Substitutions in a nanobody against UPF0102 protein GXZ67_06190

The site on UPF0102 protein GXZ67_06190, from a Clostridiaceae bacterium, posed a problem of mixed chemistry. Leucine, valine, methionine and phenylalanine side chains lay among arginines, amides and exposed backbone. A binder had to cover the nonpolar surface while offering partners to any polar groups that it cut off from water.

The target sequence was: MNSIEIGIHSEQAVSDYLSRQGYVLLARNLRFHNAGELDLVFLFMRRIVIVEVKSRRASCRYGDAIEAVDSAKKMRIYSAAKRLAHRNGLESCEFCFIVACVTHDRIGNAQKIKISTF

The starting nanobody (VHH) was: QVQLQESGGGLVQAGGSLRLSCAASRSLSSFNELNWYRQPPGMQRELVATITSNGVTNYADSVKGRFTISRDRARNTVYLQMNSLKPEDTGVYYCNALRWNYGLGKLSDYWGQGTQVTVSS

Backbone model:
Amino acid sequence: MNSIEIGIHSEQAVSDYLSRQGYVLLARNLRFHNAGELDLVFLFMRRIVIVEVKSRRASCRYGDAIEAVDSAKKMRIYSAAKRLAHRNGLESCEFCFIVACVTHDRIGNAQKIKISTF
Amino acid sequence: QVQLQESGGGLVQAGGSLRLSCAASRSLSSFNELNWYRQPPGMQRELVATITSNGVTNYADSVKGRFTISRDRARNTVYLQMNSLKPEDTGVYYCNALRWNYGLGKLSDYWGQGTQVTVSS
């Protein structure tokens, strides 16, 4: 499975996982001209939850830290989220930002999802 | 237009139980989230319990194990069963519903009038 296919599978795996937890998917792959892109946007407990999805191949390493979102990417995500809030009238909602790191096996199946805030 | 009407509040002694009801004027399936909030005397309103459209529930830490949110889709009613009540649970309890309109990209927010719960020691 190539990297594009792995990325698509990772986003679907995260979406399925969060939906089972009661998150309501509002949008996917939402692009804002001359700004960033939002991978997944959810509603949960009156919050707008922005999810950045990262994929990595399986590793047997103990204690691996969840990969952080770099500061340039954070700025683009925040910019896109501000545009979303303005366009859709969500300025009164609390926004949460999370990164979901998906680990895949050799054939591209999602094995583990780790979530952290940023 | 959506209307939410709470009932079942009242005065109860600590350790007692109450069941709140919230009747909706529209099918519960039209909402993404159904919530109970409370406003203690002199404090801001706080989330107590959530039930999502697919039936997933979530609770504030202060009420876990004591409170249960549920729904009856046939009666368009949301419930809050409150057991082992404490004086700290005193406040006005509000029913709330959230709906995302995909066509308009808008979040709609509906509130009931509230029902008073008073827990005496």

All structures and all effects on binding described here came from computation, with nothing measured. Residues were numbered sequentially along each chain, not by an antibody scheme. A script chose the substitutions, always in the nanobody, and each step was compared with the baseline, the best design up to that point.

Step 1 was N96G/D109N, in CDR3. Both original residues met target R46, N96 through a hydrogen bond and D109 through a salt bridge. The variant was predicted to bind more weakly. N109 still hydrogen-bonded to the arginine, but G96 made no stable contact. Losing the charge pair and a neighboring hydrogen bond probably explained the drop, though their shares could not be separated.

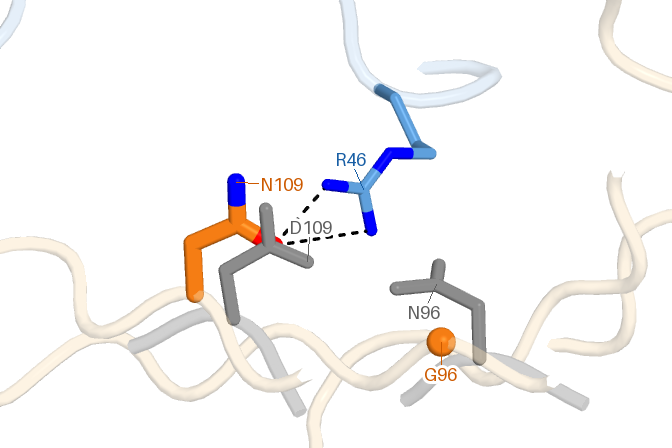
N96G/D109N beside target R46, with old side chains in gray, new ones in orange and target residues in blue. The close-ups each come from a single predicted structure, whose polar contacts are dashed; only those that persist from model to model count as bonds in the text.

Step 2, L98A/L107I, changed two CDR3 leucines. L98 had rested against target L43 and R46, and L107 against target L43 and L90. Predicted binding was far weaker, and no reliable bound arrangement emerged. Alanine removes most of a leucine's surface and isoleucine moves the branch toward the backbone, so either could have spoiled the fit around target L43.

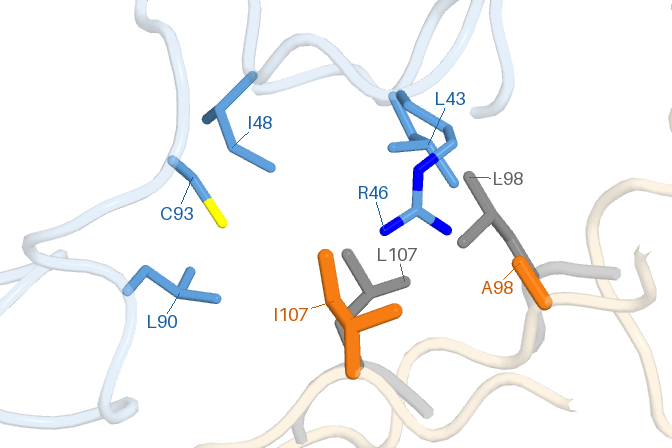
L98A/L107I with target L43, R46, I48, L90 and C93.

Step 3 was N32V/N96W. In CDR1, N32 lay against target V24, while N96 hydrogen-bonded to target R46. This design was predicted to bind far more weakly and could not be placed on the target with confidence. The large tryptophan may have crowded the arginine, but it was not tested apart from the valine.

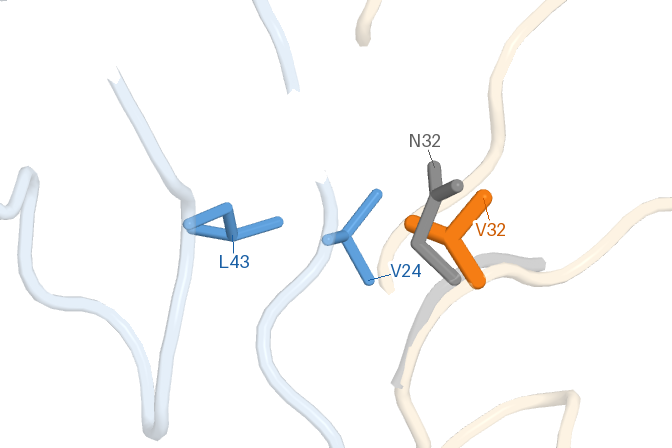
N32V near target V24 and L43, with the variant overlaid on the baseline pose.

Step 4, G105N, replaced a CDR3 glycine whose backbone hydrogen-bonded to target N88. Predicted binding was essentially unchanged, and the substitution was not kept. N105 made the same bond, as one might expect of a backbone contact. Elsewhere, gains and losses may have offset each other: binder W100, for example, gained a hydrogen bond to the backbone of target L26 but left target N88.

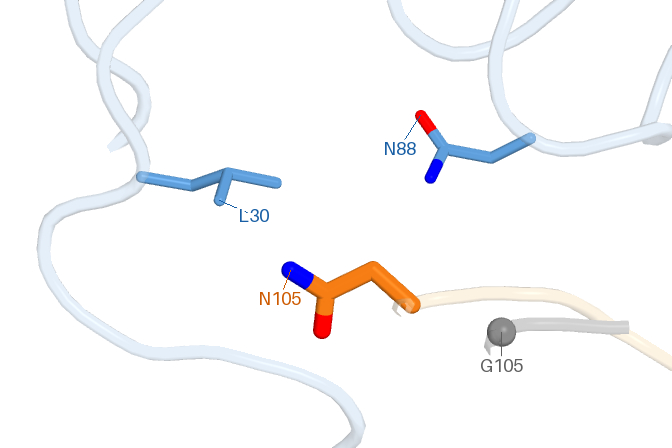
G105N with target L30 and N88.

Step 5 was N54L/K106L. N54, in CDR2, hydrogen-bonded to the backbone of target S19, and K106, in CDR3, only grazed target R87, N88 and G89. The pair was predicted to bind more weakly. L106 settled against target N88, but L54 hardly reached target S19. A leucine side chain cannot hydrogen-bond, and the new packing may not have repaid that loss.

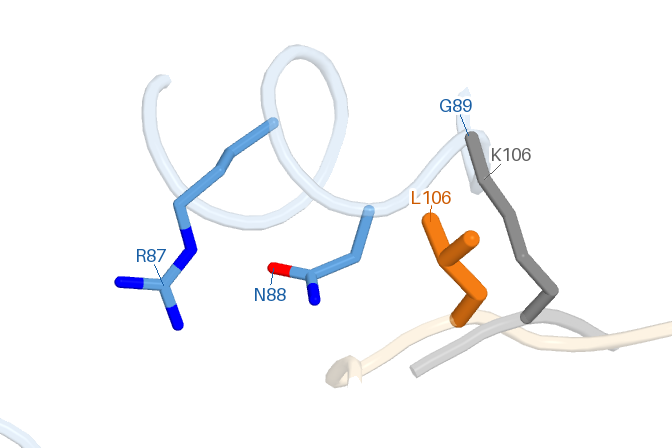
K106L beside target R87, N88 and G89.

Step 6, T52S, removed a methyl group from a CDR2 residue lying against target G22. The variant was predicted to bind more tightly and became the baseline. S52 kept the glycine contact. Binder N58 gained a hydrogen bond to the backbone of target Q21 and contact with target F44, while binder L107 left target L43. The smaller side chain plausibly let CDR2 sit closer to the target backbone.

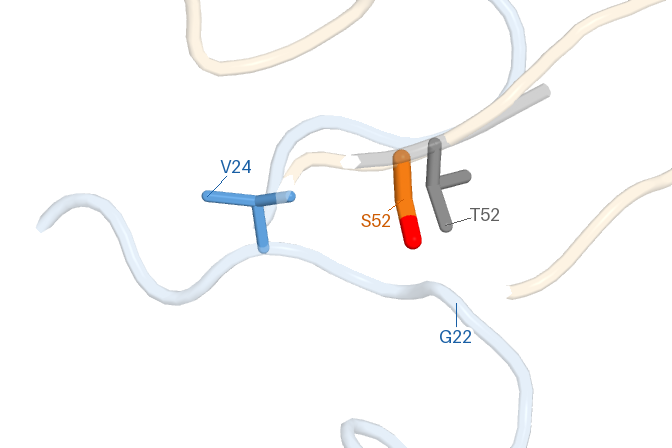
T52S with target G22 and V24.

Step 7 was N96W/L104Q/K106A, all in CDR3. N96 hydrogen-bonded to target R46, L104 brushed target N88, and K106 now hydrogen-bonded to the backbone of target R87. The design was predicted to bind much more weakly, with no dependable pose. It shared N96W with step 3, which cast suspicion on the tryptophan without isolating it.

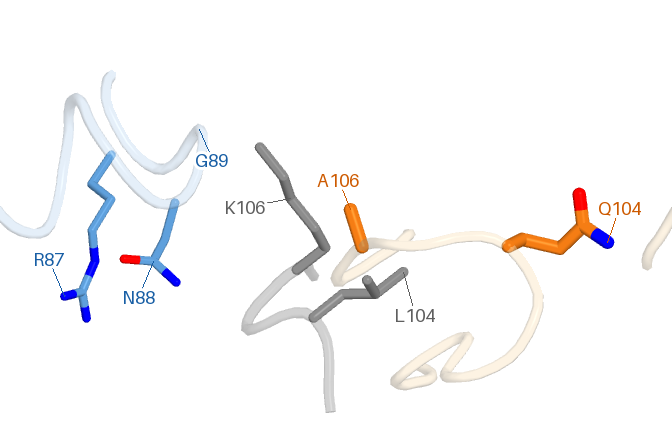
L104Q/K106A near target R87, N88 and G89, with the variant superimposed on the baseline pose.

Step 8, D109S, changed only the aspartate that formed the salt bridge with target R46. Predicted binding weakened. S109 hydrogen-bonded to the arginine, as N109 had in step 1. With no other substitution involved, this suggested that a neutral hydrogen bond was an incomplete replacement for the negative charge.

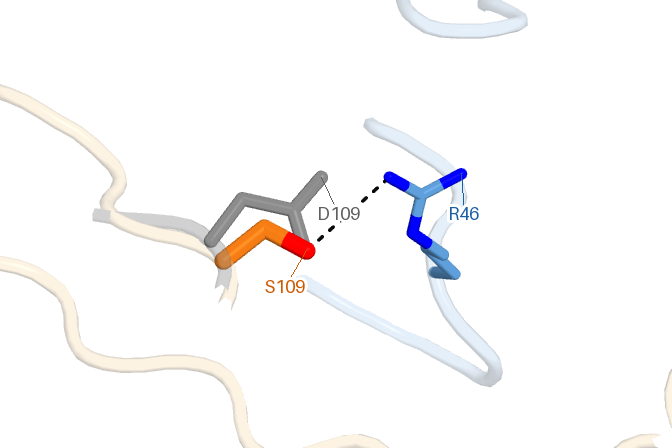
D109S beside target R46.

In step 9, K106F/D109L replaced the lysine bonded to the backbone of target R87 and the aspartate paired with target R46. The variant was predicted to bind far more weakly, and its placement was uncertain. Leucine offers an arginine neither charge nor a side-chain hydrogen bond, which could explain a larger drop than with serine, although F106 may have contributed.

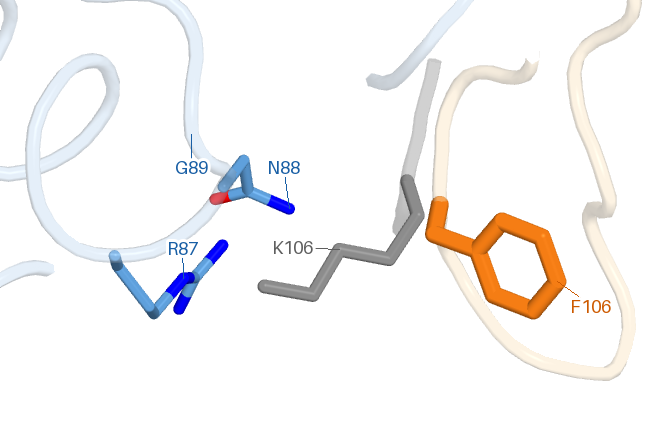
K106F near target R87, N88 and G89, with the variant laid over the baseline pose.

Step 10, K106E, reversed the charge of that same lysine at the backbone of target R87. The design was predicted to bind about as tightly as the baseline, which stayed in place. E106 lost the hydrogen bond and only skimmed target N88. Neither the lysine's bond nor its positive charge seemed to matter much.

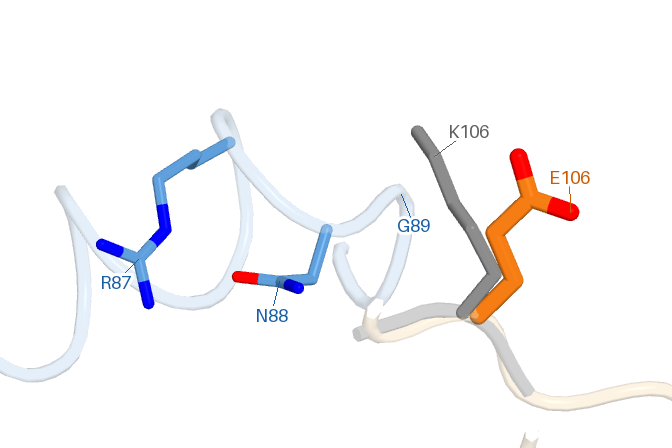
K106E with target R87, N88 and G89.

Step 11 was E33Q/G105L/K106E. E33, in CDR1, contacted target L43 and M45 and hydrogen-bonded to the backbone of target M45 and R46. The G105 backbone bonded to target N88, and K106 to the backbone of target R87. The combination was predicted to bind more tightly, and all three substitutions were carried forward.

Q33 kept target L43 and the bond to the target M45 backbone. L105 reached target L30, and E106 both lay against and hydrogen-bonded to target N88. Binder L107 added a backbone-to-backbone bond with that asparagine. Glutamine can donate a hydrogen bond and is easier to bury than glutamate, and leucine added nonpolar contact, so either may have helped. K106E alone had been neutral.

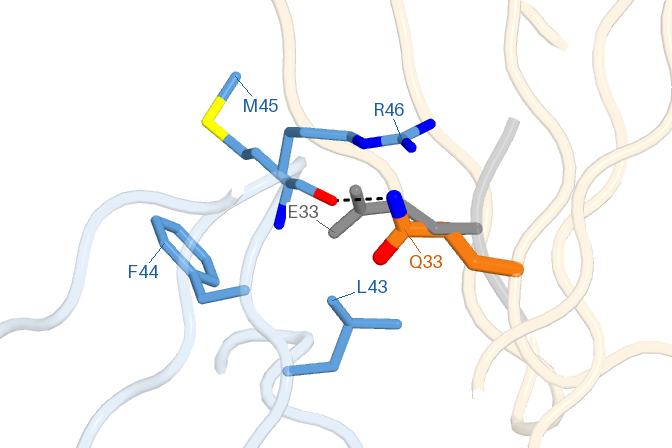
E33Q with target L43, F44, M45 and R46.

Step 12, N96Y, replaced an asparagine that by now made only marginal contact with target R46. Predicted binding fell sharply, leaving no trustworthy pose. Together with the two tryptophan variants, this suggested that position 96 had no room for an aromatic ring. A residue that contributes little contact can still occupy a tightly limited space.

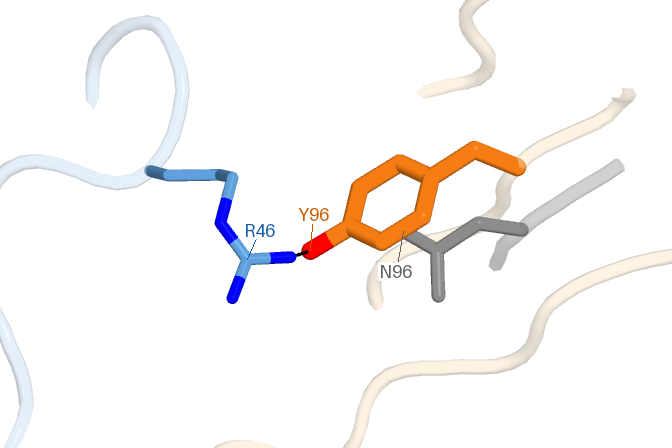
N96Y beside target R46.

Step 13 was Y102Q. This CDR3 tyrosine hydrogen-bonded to the backbone of target L25 and leaned on target L26. The prediction showed no real change in binding, and the baseline stood. Q102 only brushed target L26 and A27, while binder L105 gained target F32. Either the tyrosine's contacts were worth little or the new packing compensated.

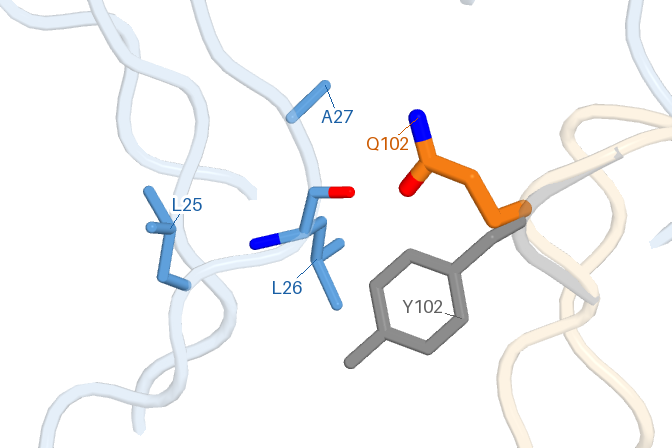
Y102Q with target L25, L26 and A27.

Step 14 was N58W/L105V/D109Q. N58 bonded to the backbone of target Q21 and touched target F44 and M45, L105 touched target L30, and D109 paired with target R46. The variant was predicted to bind far more weakly, and no convincing complex was obtained. Loss of the charge fitted earlier steps, but added bulk at 58 and shorter reach at 105 were also possible causes.

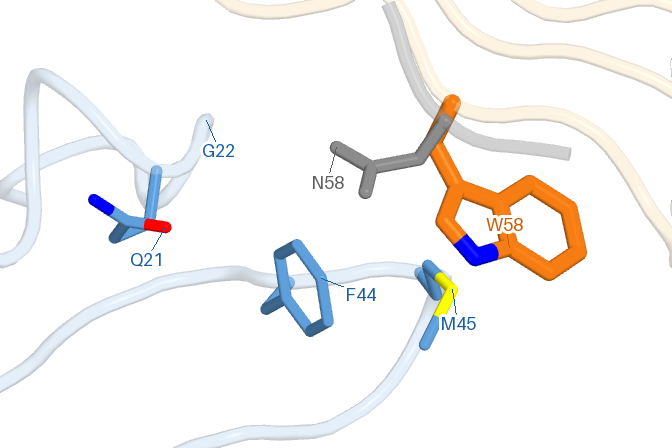
N58W with target Q21, G22, F44 and M45.

Step 15, L104M/L105Q, changed adjacent leucines, the first grazing target R87 and the second resting on target L30. This design was predicted to bind more weakly. M104 remained peripheral, Q105 lay against target R87 instead of L30, and binder E106 lost its hydrogen bond to target N88. A polar amide was probably a poorer partner for the nonpolar surface that L105 had reached.

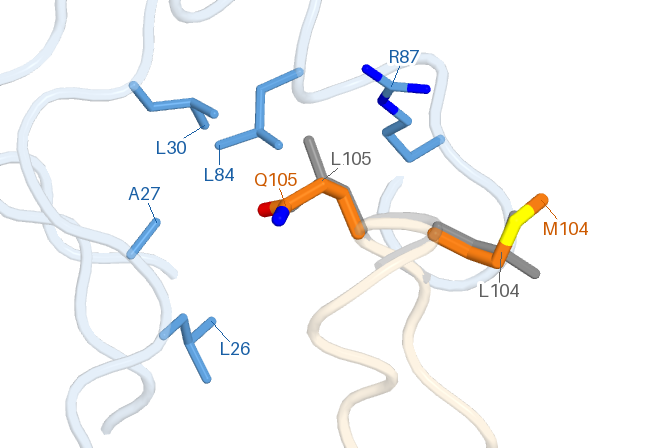
L104M/L105Q with target L26, A27, L30, L84 and R87.

Step 16 was N32I/Y102P. N32 was by then only lightly touching target V24, and Y102 still held the target L25 backbone and target L26. Tighter binding was predicted, and the pair entered the baseline. I32 packed against target V24, P102 made no lasting contact, and binder L105 extended to target F32 and L84. Isoleucine suits a valine neighbor, and proline may have reshaped CDR3 to seat L105, but neither effect was isolated.

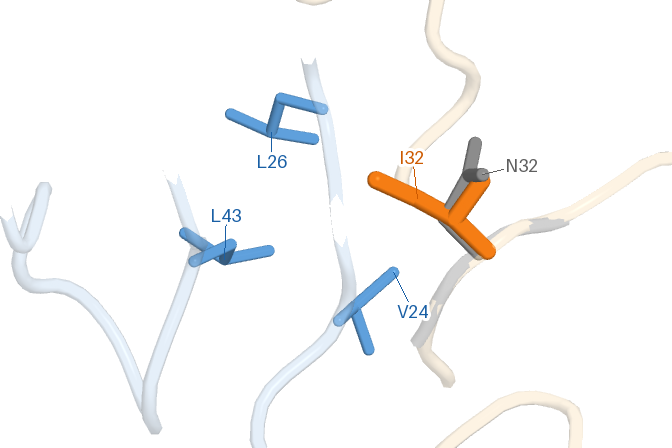
N32I with target V24, L26 and L43.

Step 17 was Q33E/S53R/L104A. Q33 touched target L43 and bonded to the backbone of target M45, S53 in CDR2 had no consistent contact, and the L104 backbone bonded to target R87. The variant was predicted to bind more weakly. E33 kept its packing but lost the hydrogen bond, R53 found no partner, and A104 scarcely met target R87. Binder T50 also left target M45. A looser hold around that methionine was one plausible cause.

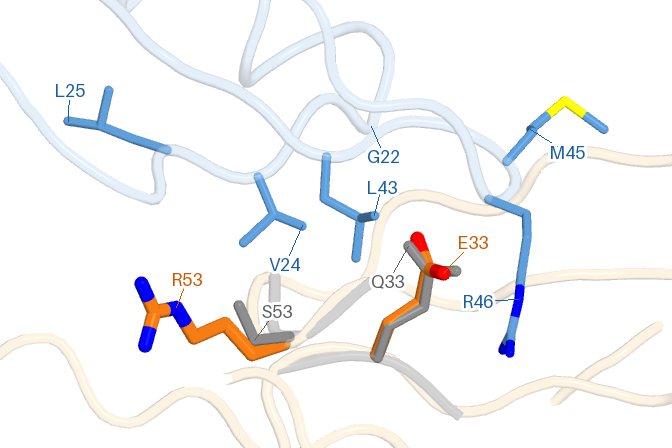
Q33E/S53R with target G22, V24, L25, L43, M45 and R46.

Step 18, Y59M, altered a CDR2 residue at the fringe of target M45. Predicted binding stayed level, and the tyrosine was retained. M59 made the same glancing contact, consistent with a position that did little at the interface.

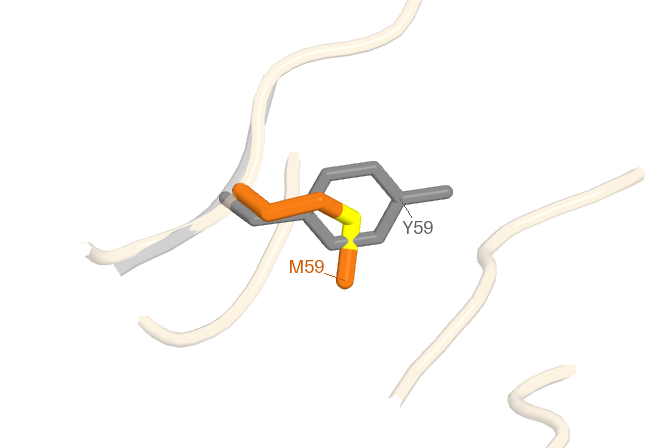
Y59M, with no target residue near enough to be drawn.

Step 19 was I32V/L105I. I32 lay on target V24, and L105 sat among target L30, F32, L84 and R87. The design was predicted to bind more weakly. V32 still met target V24, but I105 kept only target R87, and binder V56 lost contact with target R20. The contacts pointed mainly to position 105, where isoleucine's earlier branch apparently could not reproduce leucine's fit.

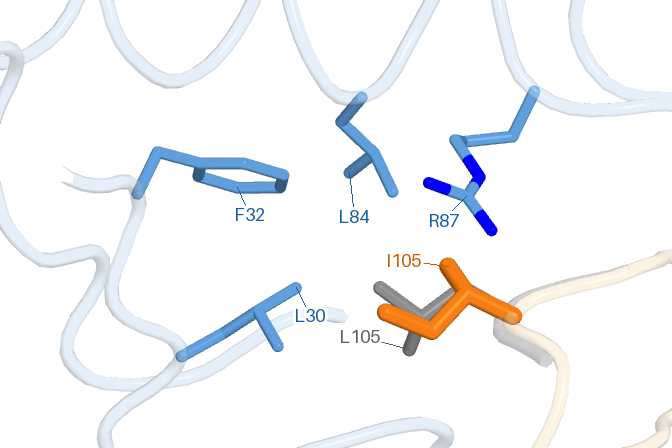
L105I with target L30, F32, L84 and R87.

The best design overall came from step 16 and carried N32I/E33Q/T52S/Y102P/G105L/K106E. It was predicted to bind far more tightly than the starting nanobody, with a confidently modelled interface.

Its sequence was: QVQLQESGGGLVQAGGSLRLSCAASRSLSSFIQLNWYRQPPGMQRELVATISSNGVTNYADSVKGRFTISRDRARNTVYLQMNSLKPEDTGVYYCNALRWNPGLLELSDYWGQGTQVTVSS

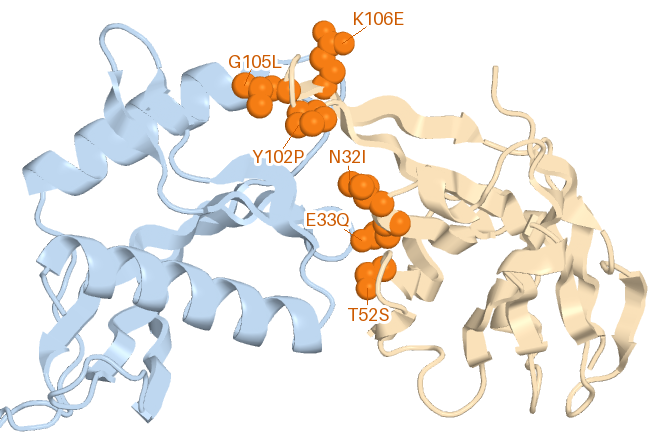
The final complex, with the target in pale blue, the binder in pale orange and side chains that differ from the start as orange spheres.

Taken together, the predictions favored closely fitted nonpolar side chains supported by specific polar contacts. In CDR3, that meant aspartate at 109 against target R46 and leucine at 105 against target L30, F32 and L84. Binder W100 and L107 covered target L90, while E106 and the backbone at 104 and 107 hydrogen-bonded to target R87 or N88. In CDR1, the favored design had isoleucine at 32 on target V24 and glutamine at 33 at the target M45 backbone, although each arrived with other substitutions. In CDR2, it had a small serine at 52 over target G22, and asparagines at 54 and 58 bonding to the target backbone.

Binder positions 59, 102 and 106 tolerated the single substitutions tried. The predictions disfavored an aromatic residue at 96 and a neutral one at 109. On the less direct evidence of combined substitutions, they also argued against replacing the asparagines at 54 and 58, changing L98 and L107 together, or exchanging L105 for a polar or beta-branched side chain.